Researcher: The target is a fatty acid kinase subunit A-like middle domain-containing protein from unclassified Candidatus Omnitrophota, possibly just one domain: MITKYALEFILHSKDSSPEIIKNSLAEFGNGLVVSLDSTQKENCNYRVSMITEDPTLVFDLCSQLGRIRSVKVQEAVV

The starting binder is a nanobody: QVQLVESGGGSVQAGGSLRLSCAASGTIDDILIMGWFRQAPGKEREGVAALFTLFGGTYYADSVKGRFTVSLDNAKNTVYLQMNSLKPEDTALYYCAAAESLFYFKLRPEDYDYWGQGTQVTVSA

Predicted starting complex, target first:
Amino acid sequence: MITKYALEFILHSKDSSPEIIKNSLAEFGNGLVVSLDSTQKENCNYRVSMITEDPTLVFDLCSQLGRIRSVKVQEAVV
Amino acid sequence: QVQLVESGGGSVQAGGSLRLSCAASGTIDDILIMGWFRQAPGKEREGVAALFTLFGGTYYADSVKGRFTVSLDNAKNTVYLQMNSLKPEDTALYYCAAAESLFYFKLRPEDYDYWGQGTQVTVSA
Repeated sequence: MITKYALEFILHSKDSSPEIIKNSLAEFGNGLVVSLDSTQKENCNYRVSMITEDPTLVFDLCSQLGRIRSVKVQEAVV
Repeated sequence: QVQLVESGGGSVQAGGSLRLSCAASGTIDDILIMGWFRQAPGKEREGVAALFTLFGGTYYADSVKGRFTVSLDNAKNTVYLQMNSLKPEDTALYYCAAAESLFYFKLRPEDYDYWGQGTQVTVSA
């Protein structure tokens, strides 16, 4: 049984958009939500949430897009 | 804030081993990556090894791959650098560093937020 993880994090990326982030992550999980963090207009900060079996791969892909911070992870074992 | 305290440095003959420790304290819950850097006299600080704190991913400079191992003891909030098969060119001041962000190139010193004072490693021929 492969463990699933609920991830939530902030991605800071100057050269991205919600659509680019969604397309990059679409194959690697479920329930993907990407929204612009409206509280910081000067920065391109995106709140990303998803469920994935491979959080390391998700973080590796996102680190190519920008900097990751404020990570929350919750594992689910069925 | 985060404080990092290195220990375990010393003098050893070439081919020997040393284990460095870096104890982290303070507001460490947001730390995503911890790394080891070194600086020899007259040289720039260079990355040695790094560890992703959440899932244990490790990253090494090519010059130390296969000889050095980075590990984390979550219970003690301590990162270790096991250095085997030491060479004279490994002689340097070794620093522990930490960051609250994860970034693509794991061994760039400019990306790290917190730094220790350093511990000296000397490897004689």

Where do they meet?

Modeller: On the target's helical residues P55 to Q64, the stretch from G66 to V73, and Y5. Numbering is sequential along each chain, without an antibody scheme. Every structure and outcome here is computed, not measured.

Researcher: What does G57->P/D111->E do to the binder?

Modeller: G57 in CDR2 has no steady contact, while D111 in CDR3 forms a salt bridge with target R67. The pair is predicted to be advantageous and becomes the reference. P57 rests against target T56, and E111 keeps the bridge and adds a hydrogen bond involving backbone. Proline's rigidity or glutamate's reach could be responsible.

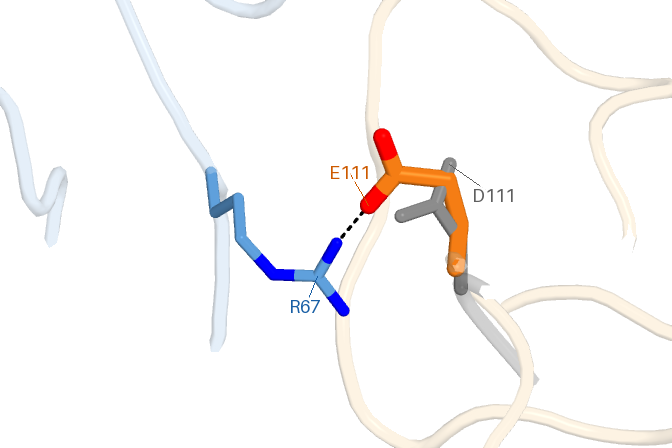
D111->E beside target R67, with the old side chain gray, the new one orange and target residues blue. Here and below, any dashes link polar atoms that lie close in one sampled model; the text goes by what most predictions agree on, which may be fewer bonds.

Researcher: And L102->I/Y104->S in CDR3?

Modeller: L102 lies against target I68, their backbones hydrogen-bonded, and Y104 covers target S63 and Q64. This variant is predicted to be very damaging. I102 keeps those contacts and reaches target F59, but S104 only grazes its partners. Losing the ring's coverage may outweigh new polar contacts from binder S101 and K106.

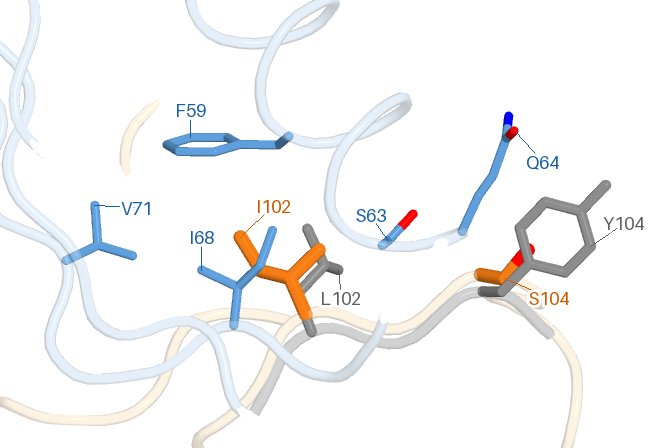
L102->I/Y104->S near target F59, S63, Q64, I68 and V71.

Researcher: What about L32->W/P57->Q?

Modeller: L32 in CDR1 touches target V71, and P57 touches target T56. The prediction is severely damaging, with no reliable binding arrangement. Tryptophan may be too bulky, or glutamine may loosen the loop.

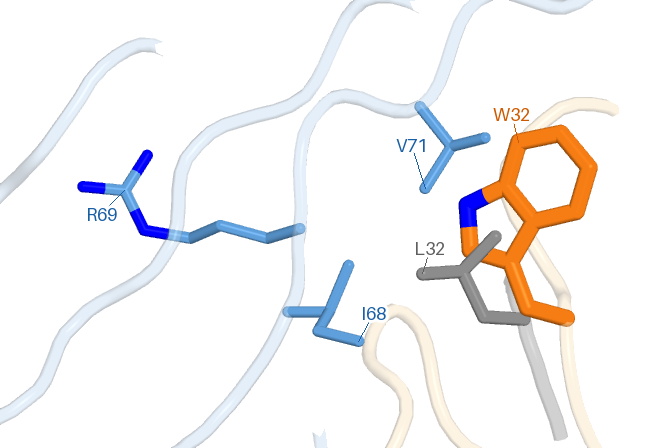
L32->W near target I68, R69 and V71.

Researcher: How does F103->Y/E111->Q fare?

Modeller: Both original residues engage target R67, F103 by packing and E111 through its salt bridge and hydrogen bond. Changing them is predicted to be highly damaging, and the complex becomes uncertain. Neutral glutamine cannot form a salt bridge, though tyrosine's added hydroxyl could also matter.

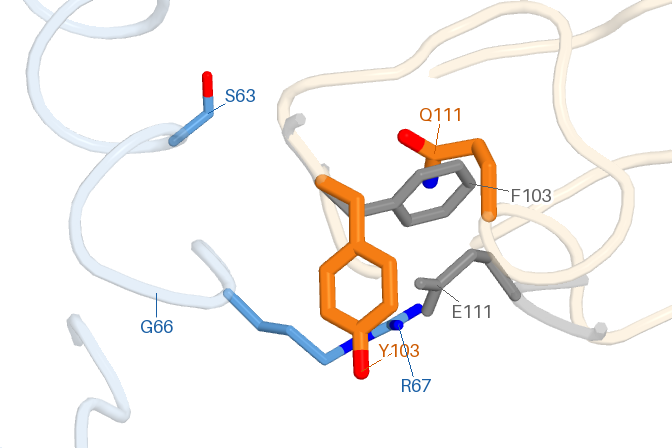
F103->Y/E111->Q near target S63, G66 and R67.

Researcher: What happens with F52->L?

Modeller: F52 in CDR2 sits against target F59. Leucine is predicted to be advantageous, so the reference takes it on. L52 has no steady contact itself, but binder L54 and L102 now meet F59. Removing the ring probably lets these neighbours settle closer.

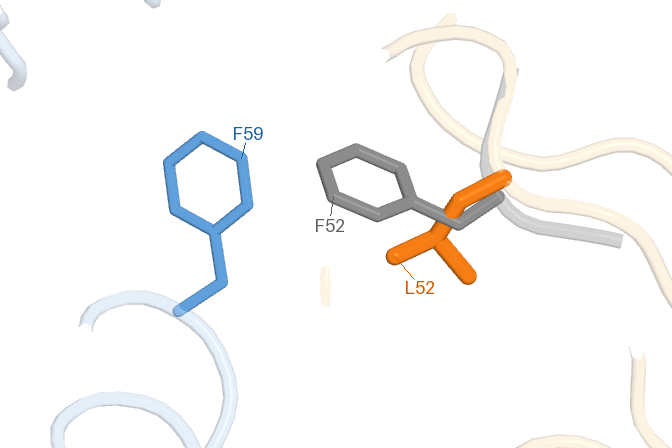
F52->L beside target F59.

Researcher: And R108->K?

Modeller: R108 in CDR3 has no lasting hold on the target. The mutation is predicted to be tolerated, with little change, and the reference keeps arginine. Lysine likewise stays clear and preserves the charge.

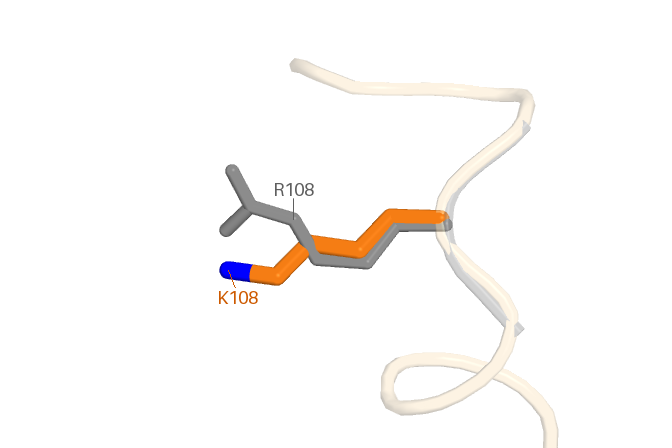
R108->K, with no target residue close enough to draw.

Researcher: What of K106->H?

Modeller: K106, also in CDR3, just brushes target S63. Histidine is predicted to be tolerated, ranking about level, and is not carried forward. It makes no steady contact, but there is apparently little to lose.

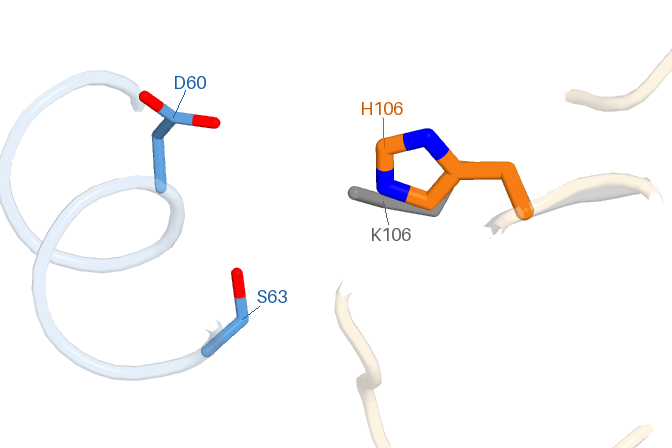
K106->H near target D60 and S63.

Researcher: How about F55->Y/S101->L?

Modeller: Binder F55 in CDR2 nestles among target Y5, P55, F59 and V73, while S101 in CDR3 skims target R67, I68 and R69. Together the mutations are predicted to be very damaging. Y55 retains only Y5 and P55, and L101 leans on R69. Other contacts shift, with L54 leaving F59 and E111 losing its backbone hydrogen bond. The hydroxyl may suit this hydrophobic patch poorly, or leucine may displace CDR3.

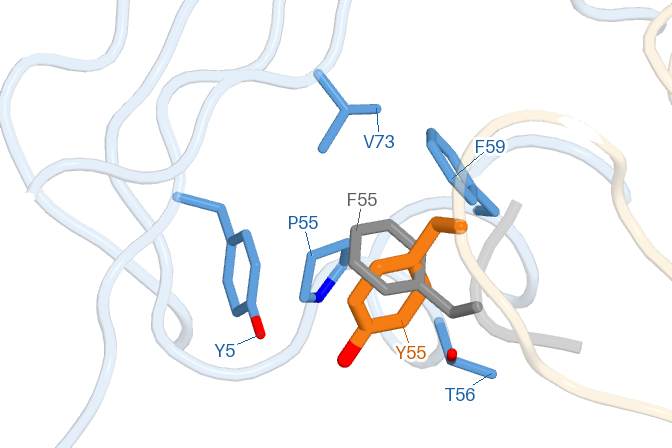
F55->Y among target Y5, P55, T56, F59 and V73.

Researcher: And L32->V/F55->M?

Modeller: L32 contacts target V71, and F55 occupies that same patch. A heavily damaging effect is predicted, leaving no dependable placement. Both replacements are hydrophobic, so shape may be the issue: valine is shorter, and methionine lacks a flat ring.

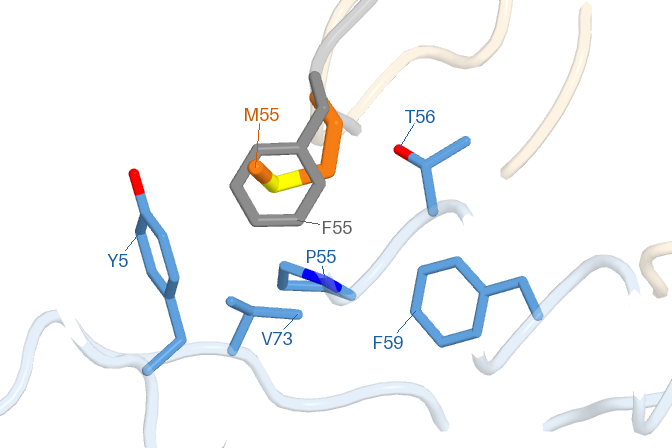
F55->M among target Y5, P55, T56, F59 and V73.

Researcher: What does L54->A/L102->M do?

Modeller: L54 in CDR2 spans target F59 and V71, and L102 touches target F59 and I68. This pair is predicted to be strongly damaging. M102 preserves leucine's contacts, including the backbone bond, whereas A54 loses its own. That suggests a gap at 54, although neither mutation is isolated.

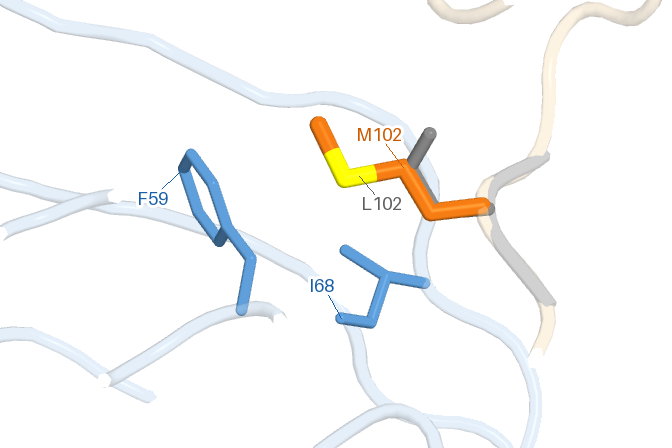
L102->M beside target F59 and I68.

Researcher: And L102->N/E111->K?

Modeller: L102 lies on target F59 and I68, and E111 pairs with target R67. The variant is predicted to be severely damaging, and no convincing complex emerges. Asparagine brings a polar group to a hydrophobic surface, and lysine would be expected to repel R67. Either could explain it.

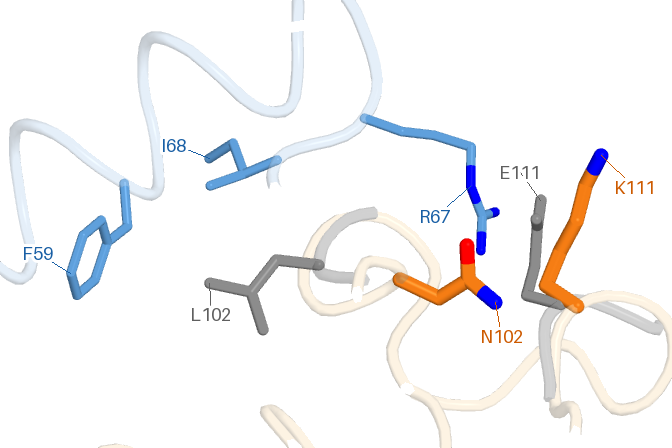
L102->N/E111->K laid onto the reference's pose, near target F59, R67 and I68.

Researcher: What about F55->L/Y104->W?

Modeller: F55 contacts target Y5, P55, F59 and V73, and Y104 covers target S63 and Q64. The predicted effect is damaging. W104 keeps tyrosine's partners, but L55 holds only P55, and binder L54 slips off F59. Leucine probably underfills the patch, though tryptophan may contribute.

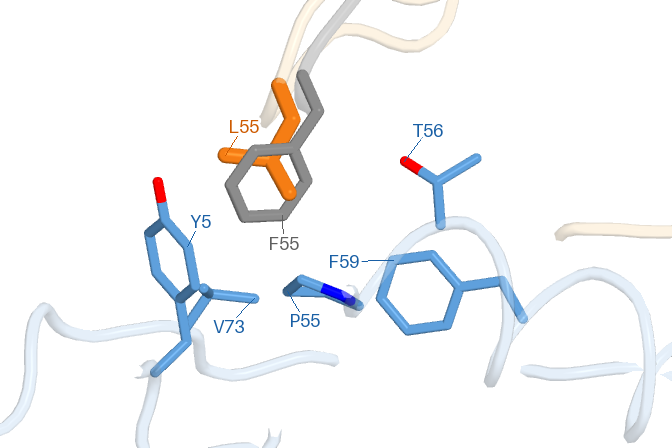
F55->L among target Y5, P55, T56, F59 and V73.

Researcher: How does L102->I/Y104->R fare?

Modeller: L102 meets target F59 and I68, with Y104 over target S63 and Q64. The combination is predicted to be advantageous and becomes the reference. I102 keeps leucine's contacts, while R104 lies along Q64 and forms a backbone-to-backbone hydrogen bond with S63. Binder K106 also bonds to S63, and L32 reaches target R69. Since isoleucine also accompanied serine earlier, arginine's long side chain may make the difference, although that variant still had F52.

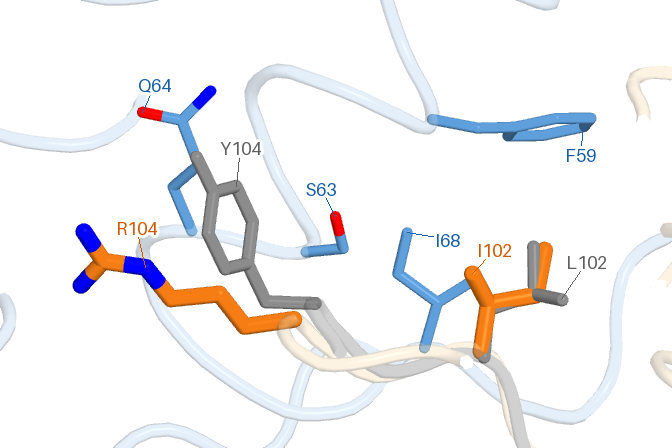
L102->I/Y104->R near target F59, S63, Q64 and I68.

Researcher: And I102->V?

Modeller: I102 touches target F59 and I68 and hydrogen-bonds to the I68 backbone. Valine is predicted to be very damaging. It keeps both I68 interactions but loses F59, despite a new hydrogen bond from binder R104 to target Q64. One carbon shorter, it seems unable to span the surface.

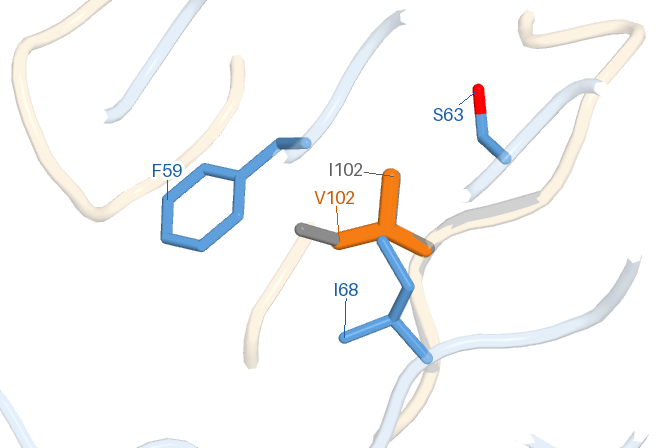
I102->V near target F59, S63 and I68.

Researcher: What happens with L52->P/E111->N?

Modeller: L52 only grazes target F59, while E111 holds target R67. These mutations are predicted to be damaging. N111 hydrogen-bonds to R67 without a salt bridge, and P52 has no steady contact. Binder F55 gains target T56, but L32 loses R69, L54 loses F59 and P57 loses T56. The missing charge or a proline-distorted CDR2 may be the cause.

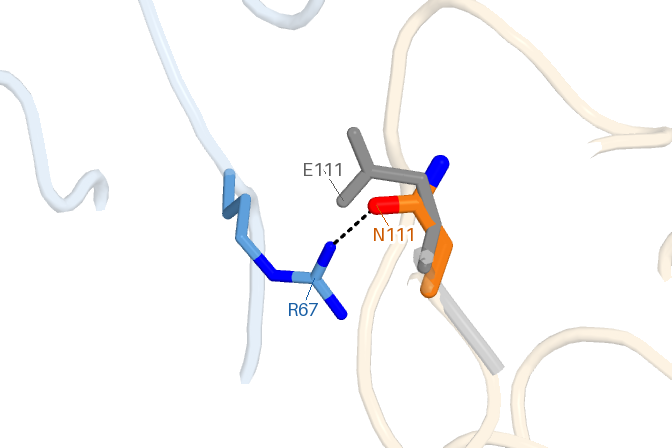
E111->N beside target R67.

Researcher: And I102->T?

Modeller: I102 bridges target F59 and I68. The prediction for threonine is strongly damaging. The I68 packing and backbone bond survive, but F59 contact disappears, and binder L32 leaves target R69. As with valine, insufficient reach is a likely reason, perhaps compounded by polarity.

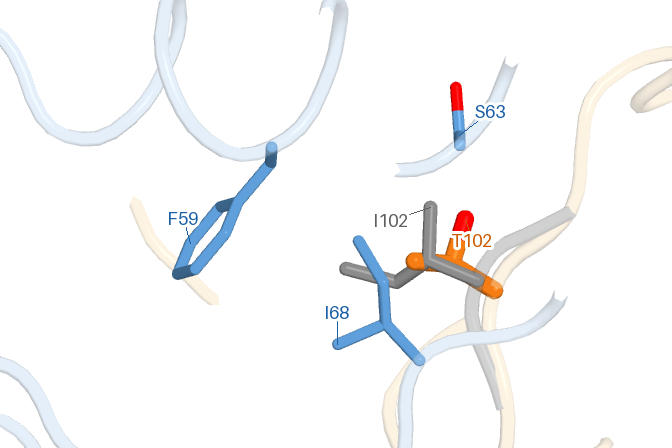
I102->T near target F59, S63 and I68.

Researcher: Which design is best overall?

Modeller: The one carrying F52->L/G57->P/L102->I/Y104->R/D111->E, predicted to be far better than the start, with a confidently modelled interface: QVQLVESGGGSVQAGGSLRLSCAASGTIDDILIMGWFRQAPGKEREGVAALLTLFGPTYYADSVKGRFTVSLDNAKNTVYLQMNSLKPEDTALYYCAAAESIFRFKLRPEEYDYWGQGTQVTVSA

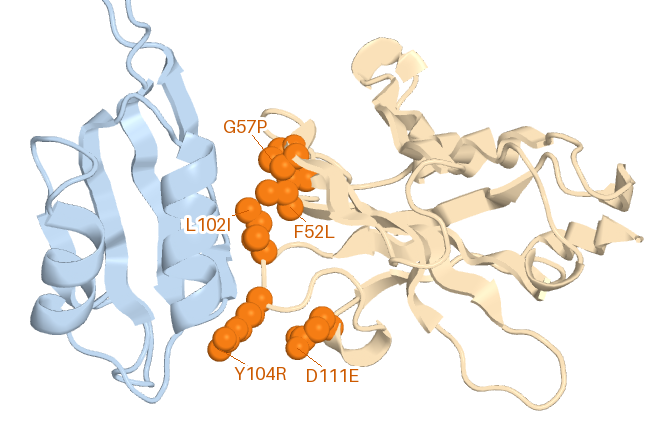
The final complex, with the target pale blue, the binder pale orange and side chains that differ from the start as orange spheres.

Researcher: What does this target want from a binder?

Modeller: The predictions favor hydrophobic packing around target F59: phenylalanine at binder 55, leucine at 54, leucine rather than phenylalanine at 52, and isoleucine or leucine at 102, reaching F59 while bonding to the I68 backbone. Alongside, they favor L32 on target R69 and V71, P57 on T56, F103 and acidic E111 at R67, and long R104 over S63 and Q64.

They most clearly disfavor shortening 102 to valine or threonine. Replacing F55, shrinking 54 or 104, and removing the negative charge at 111 also look risky, though that evidence comes from paired mutations. Positions 106 and 108 appear more forgiving.